Designing a minibinder against a Cytophagia protein

The target is a putative restriction endonuclease domain-containing protein from Cytophagia, and the sequence used here may be just one domain of it. Its binding site spans strands, helices and loops, mixing aromatic side chains with polar and acidic ones.

Target sequence: MTALPKKYYTPEEYLELEEKAAYKSEYFNGQIYPMGDFEGDTPEAMAGAKPAHNAIRENLSIEIGSFLRKKSCRSFSSDQRVFIPSNGLYTYPDLVVVCGKPEFSDVQTNSLTNPVLIVEVLSQSTANYDRGEKFELFRDIPTFREYLLIDSRRVWAELWRKSNEGIWSLVFEGKSPESLLFLETIGMELLLSDLYVNTEDLPETVFEIR

The starting design is a helical minibinder of 75 residues: SRRAVDMELLLALTELFEGFPYFARKTFNRAVRLAADDAEALEDVRETFEENRERIEPENAEIVEERIERAARRH

Predicted complex (target, then binder):
Amino acid sequence: MTALPKKYYTPEEYLELEEKAAYKSEYFNGQIYPMGDFEGDTPEAMAGAKPAHNAIRENLSIEIGSFLRKKSCRSFSSDQRVFIPSNGLYTYPDLVVVCGKPEFSDVQTNSLTNPVLIVEVLSQSTANYDRGEKFELFRDIPTFREYLLIDSRRVWAELWRKSNEGIWSLVFEGKSPESLLFLETIGMELLLSDLYVNTEDLPETVFEIR
Amino acid sequence: SRRAVDMELLLALTELFEGFPYFARKTFNRAVRLAADDAEALEDVRETFEENRERIEPENAEIVEERIERAARRH
């Protein structure tokens, strides 16, 4: 079979390129995939997340980060790379929580390997990925026990939890600002409207928080 | 090059076959970008995408379709 011209990147090559890059990329199966809603060769492709998505991430960091102060768990923001040794994915979740000592890849000390909780803020272009194939890949993380999905286009959240028997189940689904969810991994009650504070007047938002 | 486009299309099909439609979407968009100055290559990208678009959720399939149409208009 003749060699094909397509470049396959090693993890080491990806990490070296990622350290120099102006934007974040995921790595899977020898390929590098730029993150974001606009892909490729335009200034819009280099833009960050939409304002509502950013505001919800900020609220999430405030709520979870404040709760975790002086506790044995800690959260990391969307600039924290996660590596999954068993399937080879490198990605950047919107927020991750580690309980106990954070562990990092032997190959790269900046790639976290042991989150117990992962939170993703859904956008139109990523919602199916976050609910489907990304969640499938995250399930290979031995410490991973809760997955929280927060919609950026409407008031909506869902929480998945892994049982002691290893079964993942949907344990919460809420679409009202008054909805209250419980993050068992960190012992935290979270009021859904707190994630949507200061989002009503941003572009792309068509919901009210009351 | 034309060979580079063909390789991206093969990768996209592999990604769909393995159950990674999100990565396949990104790979199709890369193929469109590589084929932008070659109308025949762009038509191959369109044909391969259309034969397989049902494996990609509608909203994300529309993203690829718009990229193809934009590239086609530049000819």

All structures and effects on binding described here are computed predictions, and none is measured at the bench. At the start, binder Phe20, Tyr22 and Phe23 lie against a patch formed by target Phe28, Tyr33, Tyr129 and Glu133. Each step makes one mutation in the baseline, the best binder so far, and is judged against it.

We begin with Glu57 to Leu, in a binder loop, which is expected to give a weaker binder and is dropped. Both side chains rest against target Asn128, so the contacts do not explain the loss. Possibly this polar neighbour is poorly suited to a side chain of pure hydrocarbon.

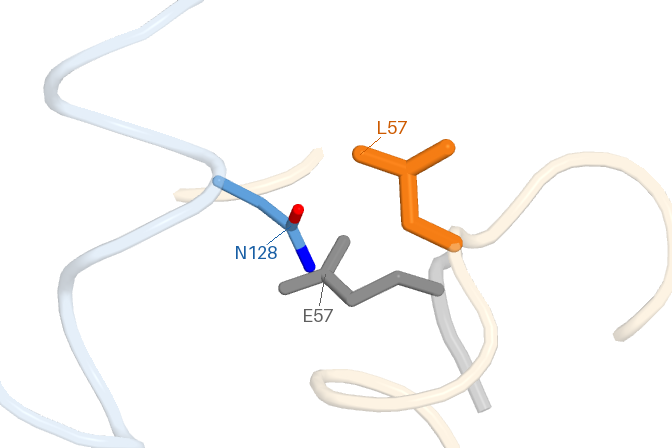
Glu57 to Leu beside target Asn128, with the old side chain in gray, the new one in orange and the target in blue. In every panel, a dashed line is a polar contact in that particular model; the text goes by what most predictions agree on, which may be fewer bonds.

With Asn60 to Ile, in helix 4, the design is expected to be a weaker binder, so Asn stays. Either residue only grazes target Ser125 and Asn128. Elsewhere, binder Tyr22 gains a hydrogen bond to target Glu26 and binder Met7 leaves target Pro5, but neither change clearly accounts for the result.

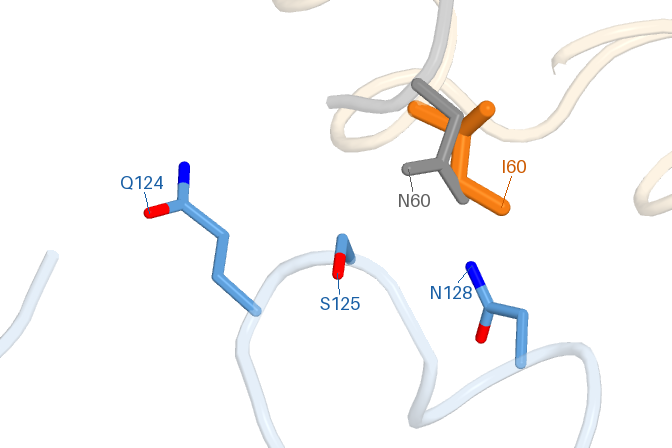
Asn60 to Ile, with target Gln124, Ser125 and Asn128.

Arg3 to Phe, in helix 1, leaves predicted binding about the same and is not kept. The arginine just brushes target Ala3, and the ring finds no lasting partner, so there seems to be little to lose or gain.

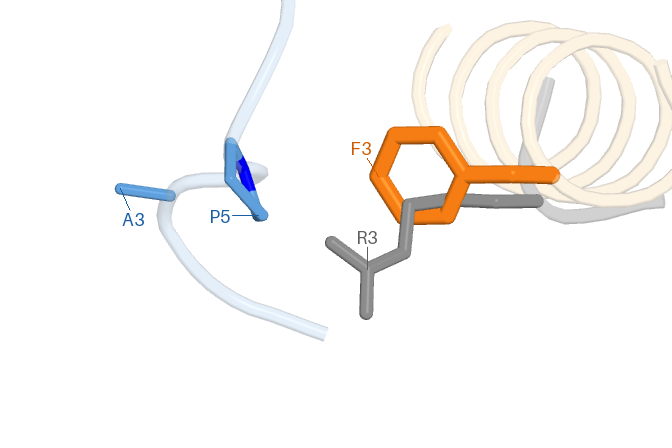
Arg3 to Phe, with target Ala3 and Pro5.

Met7 to Ile, a turn along the same helix, is expected to make a comparable binder, and the baseline stands. Methionine lies against target Pro5 and Lys6, while the shorter isoleucine reaches only Pro5. This suggests that its contact with the lysine is worth little.

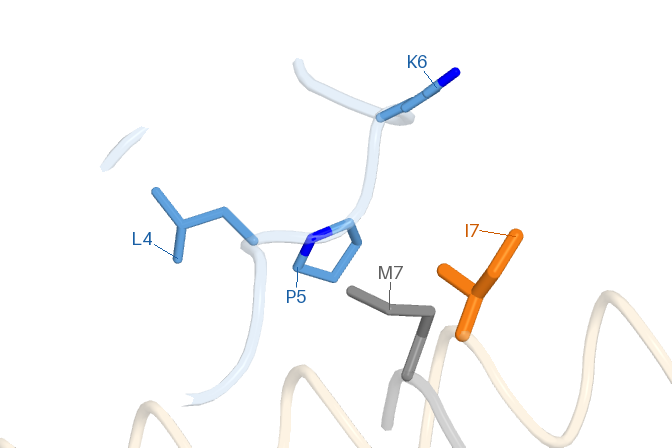
Met7 to Ile, with target Leu4, Pro5 and Lys6.

Glu59 to Tyr, in helix 4, is expected to yield a stronger binder and becomes the baseline. Glutamate touches target Gln124, and tyrosine touches Ser125 as well. Elsewhere, binder Lys26 gains a hydrogen bond to the backbone of target Gly36, and binder Arg30 gains one to target Gln31. Binder Tyr22 trades packing against target Glu133 for Thr126, and binder Arg25 loses its hydrogen bond to the target Ser125 backbone. The benefit may come from these adjustments or from removing a negative charge near an acidic site, so we cannot simply credit the ring.

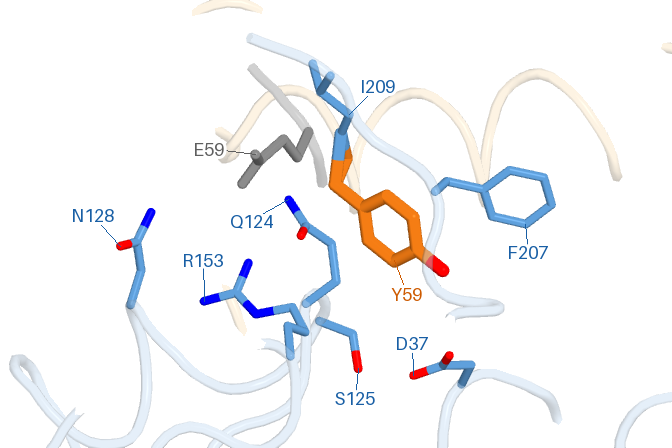
Glu59 to Tyr, with target residues including Gln124, Ser125 and Asn128.

Asp6 to Val, in helix 1, brings no real change in expected binding and is set aside. Neither residue holds a contact with the target. Nearby, binder Glu8 gains a salt bridge to target Lys6, but binder Arg30 also comes near that positive charge, and the effects may offset each other.

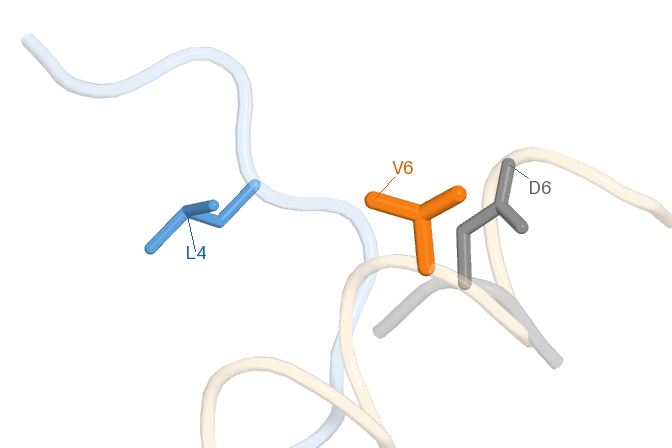
Asp6 to Val, with target Leu4.

An equally good binder is expected from Met7 to Ala, so the baseline is unchanged. Even alanine keeps the contact with target Lys6, and binder Glu8 and Leu11 now meet that lysine too. A long side chain appears unnecessary at position 7.

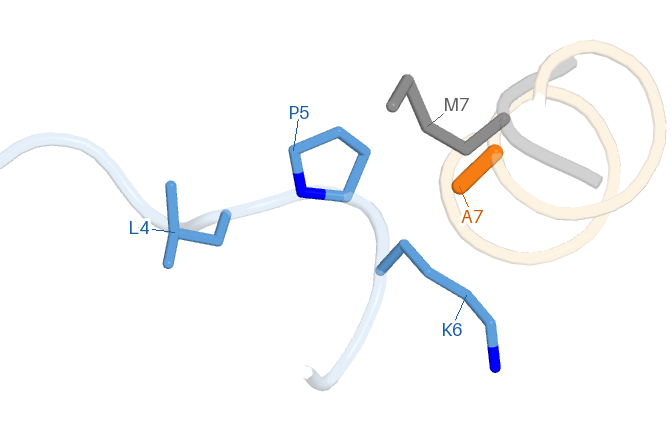
Met7 to Ala, with target Leu4, Pro5 and Lys6.

Phe20 to Glu, in the loop before helix 2, is expected to produce a far weaker binder and is rejected. The phenylalanine sits against target Phe28, Glu133 and Leu137. With glutamate, the binder docks differently, and the new residue forms a salt bridge with target Lys7, hydrogen-bonds to Tyr9 and touches Leu17. A carboxylate is probably a poor fit between two hydrophobic residues and another acid. Notice that new polar contacts need not repay the loss of the original fit.

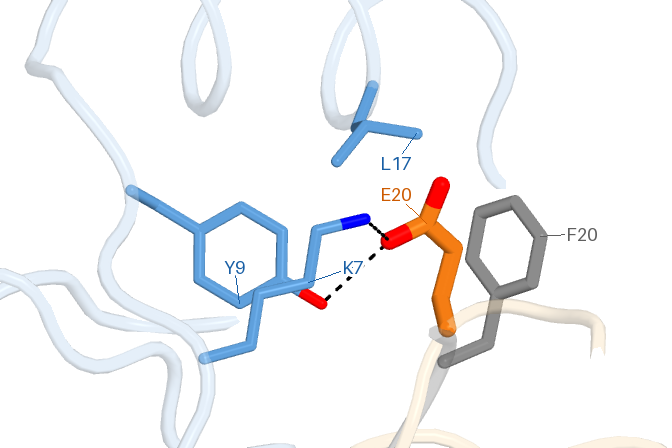
Phe20 to Glu, with the old binder laid onto the new pose beside target Lys7, Tyr9 and Leu17.

After Leu11 to Ser, in helix 1, the design is expected to bind about as well as before, and Leu is retained. Leucine leans on target Gln31, whereas serine touches and hydrogen-bonds to target Lys6. Binder Glu8 also pairs with that lysine, while binder Arg30 loses its bond to target Gln31. The exchange appears roughly even.

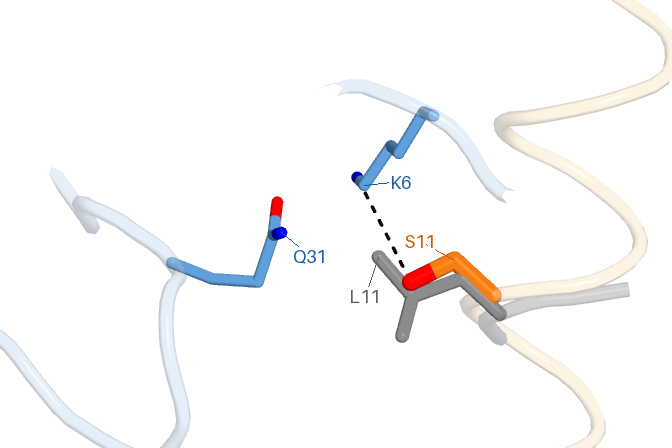
Leu11 to Ser, with target Lys6 and Gln31.

Glu57 to Tyr is expected to make a stronger binder, and it joins Tyr59 in the baseline. Glutamate only rests against target Asn128. Tyrosine keeps that contact, hydrogen-bonds to the Asn128 backbone, and both packs against and hydrogen-bonds to target Glu133. Its advantage plausibly lies in combining a broad ring with a hydroxyl that can donate a hydrogen bond to an acid. Leucine offers neither.

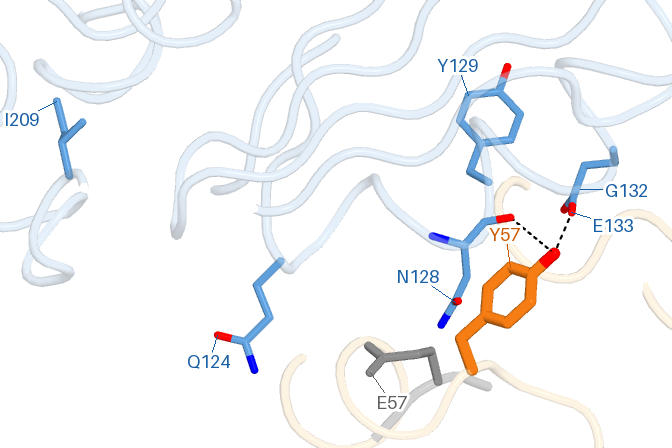
Glu57 to Tyr, with target residues including Asn128, Tyr129, Gly132 and Glu133.

From Arg25 to Ala, in helix 2, we expect a stronger binder, and the mutation is carried forward with both tyrosines. The arginine's salt bridge with target Glu39 disappears, the binder shifts, and alanine settles against target Phe38. Binder Tyr22 and Lys26 now reach Phe38 too, and Lys26 meets target Asp37 while giving up its bond to the target Gly36 backbone. The likely lesson is that a small side chain can make room for a target ring, and the resulting packing can outweigh a salt bridge.

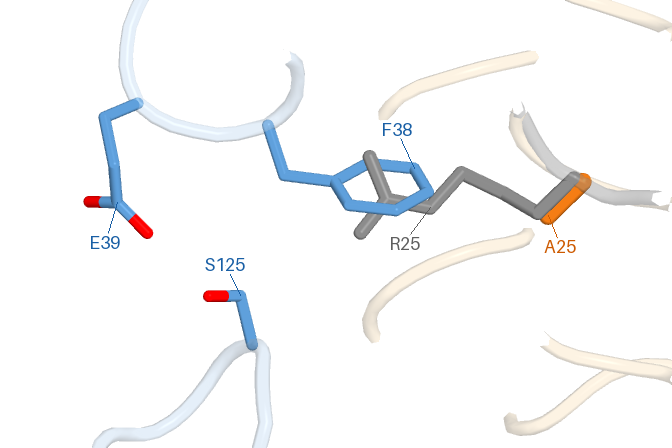
Arg25 to Ala, with target Phe38, Glu39 and Ser125.

Tyr22 to Ile, also in helix 2, is expected to give a much weaker binder and is discarded. Like tyrosine, isoleucine touches target Phe38 and Tyr129 and hydrogen-bonds through its own backbone to target Glu133. Farther away, binder Asn29 loses its packing against target Asp37, and binder Arg67 loses its salt bridge to the same residue. A branched aliphatic side chain may fit between the target's rings less well than a flat one, even with the same neighbours.

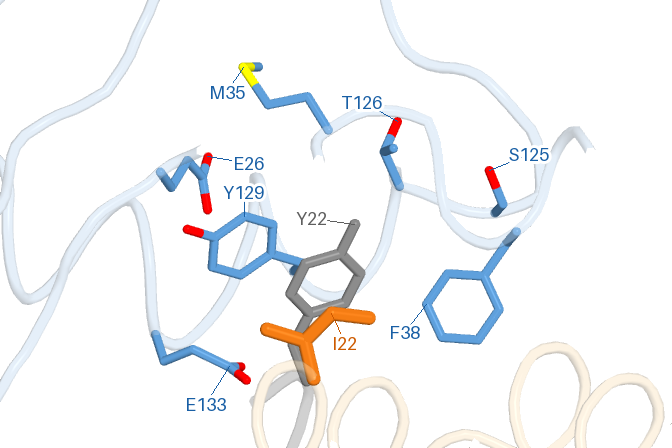
Tyr22 to Ile, with target residues including Phe38, Tyr129 and Glu133.

Next door, Phe23 to Asn is expected to make a far weaker binder, so Phe stays. The phenylalanine nestles among target Phe28, Tyr33 and Tyr129. The variant cannot be placed reliably on the target, leaving no new contacts to interpret. Presumably a small polar amide cannot replace a ring within this aromatic cluster.

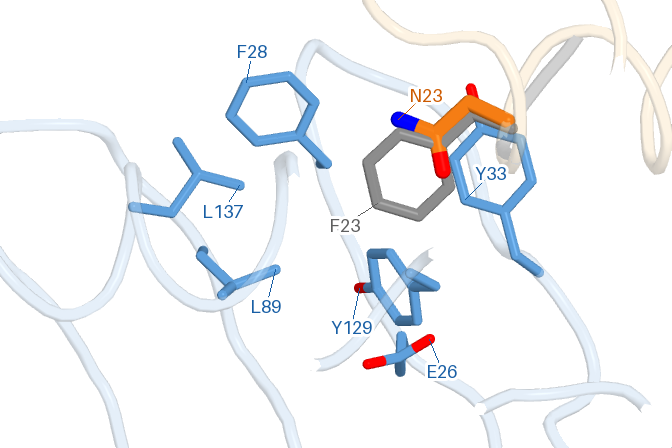
Phe23 to Asn, with the variant laid onto the earlier design's pose near target Phe28, Tyr33 and Tyr129.

Glu8 to Tyr, in helix 1, is expected to be neither a stronger nor a weaker binder and is not adopted. In this baseline the glutamate has no persistent partner. Tyrosine reaches target Pro5, while binder Arg3 and Ala4 meet target Leu4 and Pro5, respectively. Extra contact near the target's N-terminus seems to add little.

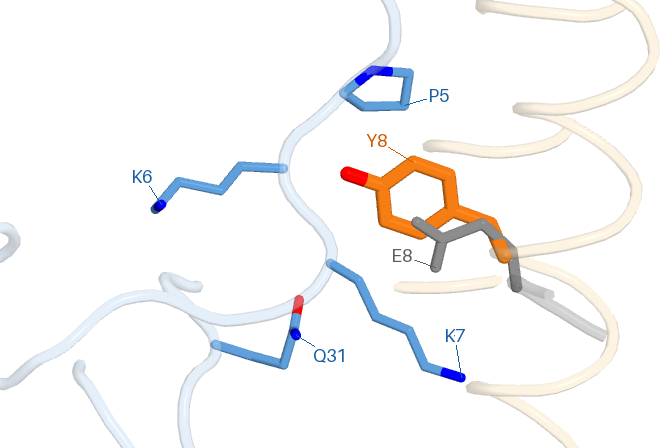
Glu8 to Tyr, with target Pro5, Lys6, Lys7 and Gln31.

For Tyr59 to Ala, predicted binding holds about level, and the baseline keeps Tyr. Alanine still touches target Gln124 but loses Ser125. Since the ring is dispensable here, the earlier gain at this position may owe more to removing glutamate than to adding tyrosine.

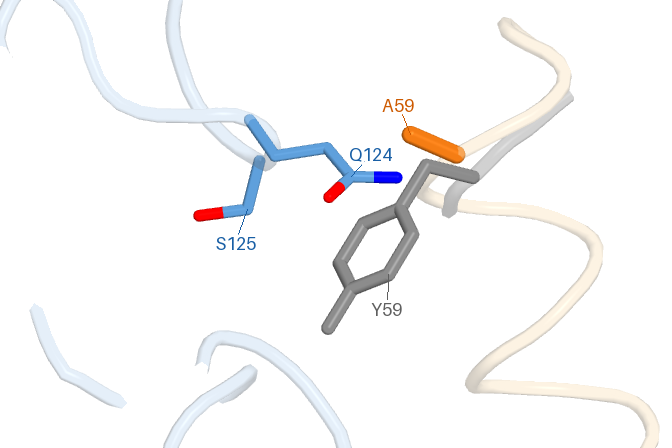
Tyr59 to Ala, with target Gln124 and Ser125.

With Tyr22 to Lys, a much weaker binder is expected, and the mutation is dropped. Lysine preserves the contacts with target Phe38, Tyr129 and Glu133 and adds a hydrogen bond to the target Ser125 backbone. However, the same two contacts with target Asp37 are lost as with isoleucine, along with the bond from binder Arg30 to target Gln31. A flexible, charged chain apparently cannot support the interface as the ring does.

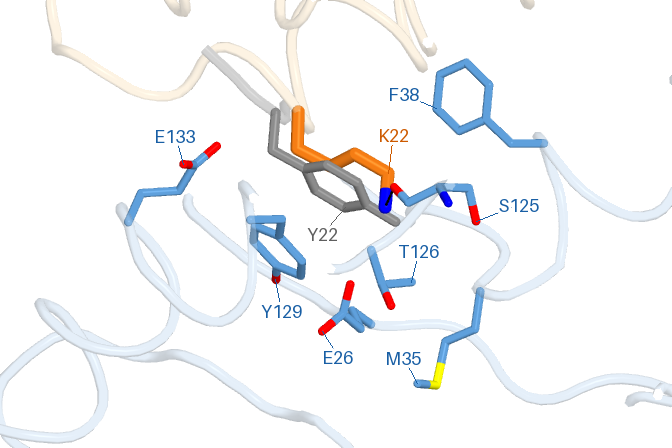
Tyr22 to Lys, with target residues including Phe38, Ser125, Tyr129 and Glu133.

Tyr22 to Phe is expected to be an equivalent binder, leaving the baseline as it is. Phenylalanine keeps the packing against target Phe38 and Tyr129 and the backbone hydrogen bond to target Glu133. Taken with isoleucine and lysine, this suggests that the aromatic ring matters and the hydroxyl is optional.

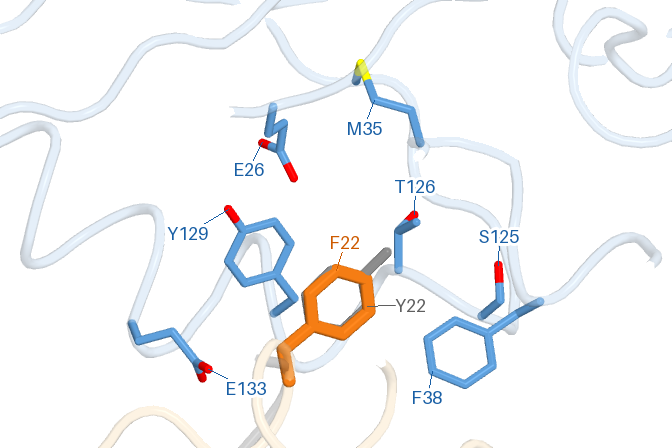
Tyr22 to Phe, with target residues including Phe38, Tyr129 and Glu133.

The best design overall carries Arg25 to Ala, Glu57 to Tyr and Glu59 to Tyr. It is expected to be a far stronger binder than the starting design, and its interface is predicted with confidence.

Final sequence: SRRAVDMELLLALTELFEGFPYFAAKTFNRAVRLAADDAEALEDVRETFEENRERIYPYNAEIVEERIERAARRH

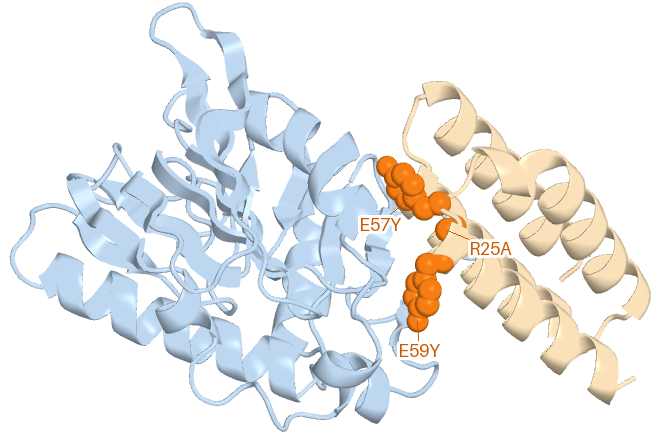
The whole final complex, with the target in pale blue, the binder in pale orange and the side chains that differ from the start as orange spheres.

For this target, the predictions favor an aromatic core on the binder: Phe20 against target Phe28 and Leu137, Tyr or Phe at 22 against target Phe38 and Tyr129, and Phe23 among target Phe28, Tyr33 and Tyr129. Around it they favor a small residue such as Ala at 25 to accommodate target Phe38, Tyr at 57 to hydrogen-bond with target Asn128 and Glu133, and an uncharged residue, Tyr or Ala, at 59. In the final model, binder Arg33 and Arg67 pair with target Asp37 and binder Arg70 with target Asp41, although no step tests these positions.

Binder positions 3, 6, 7, 8 and 11 tolerate the mutations tried but offer no predicted gain. The predictions argue against Leu at 57 and Ile at 60, and most strongly against replacing the core rings, whether with a charge at 20 or 22, a branched aliphatic chain at 22 or a small polar group at 23.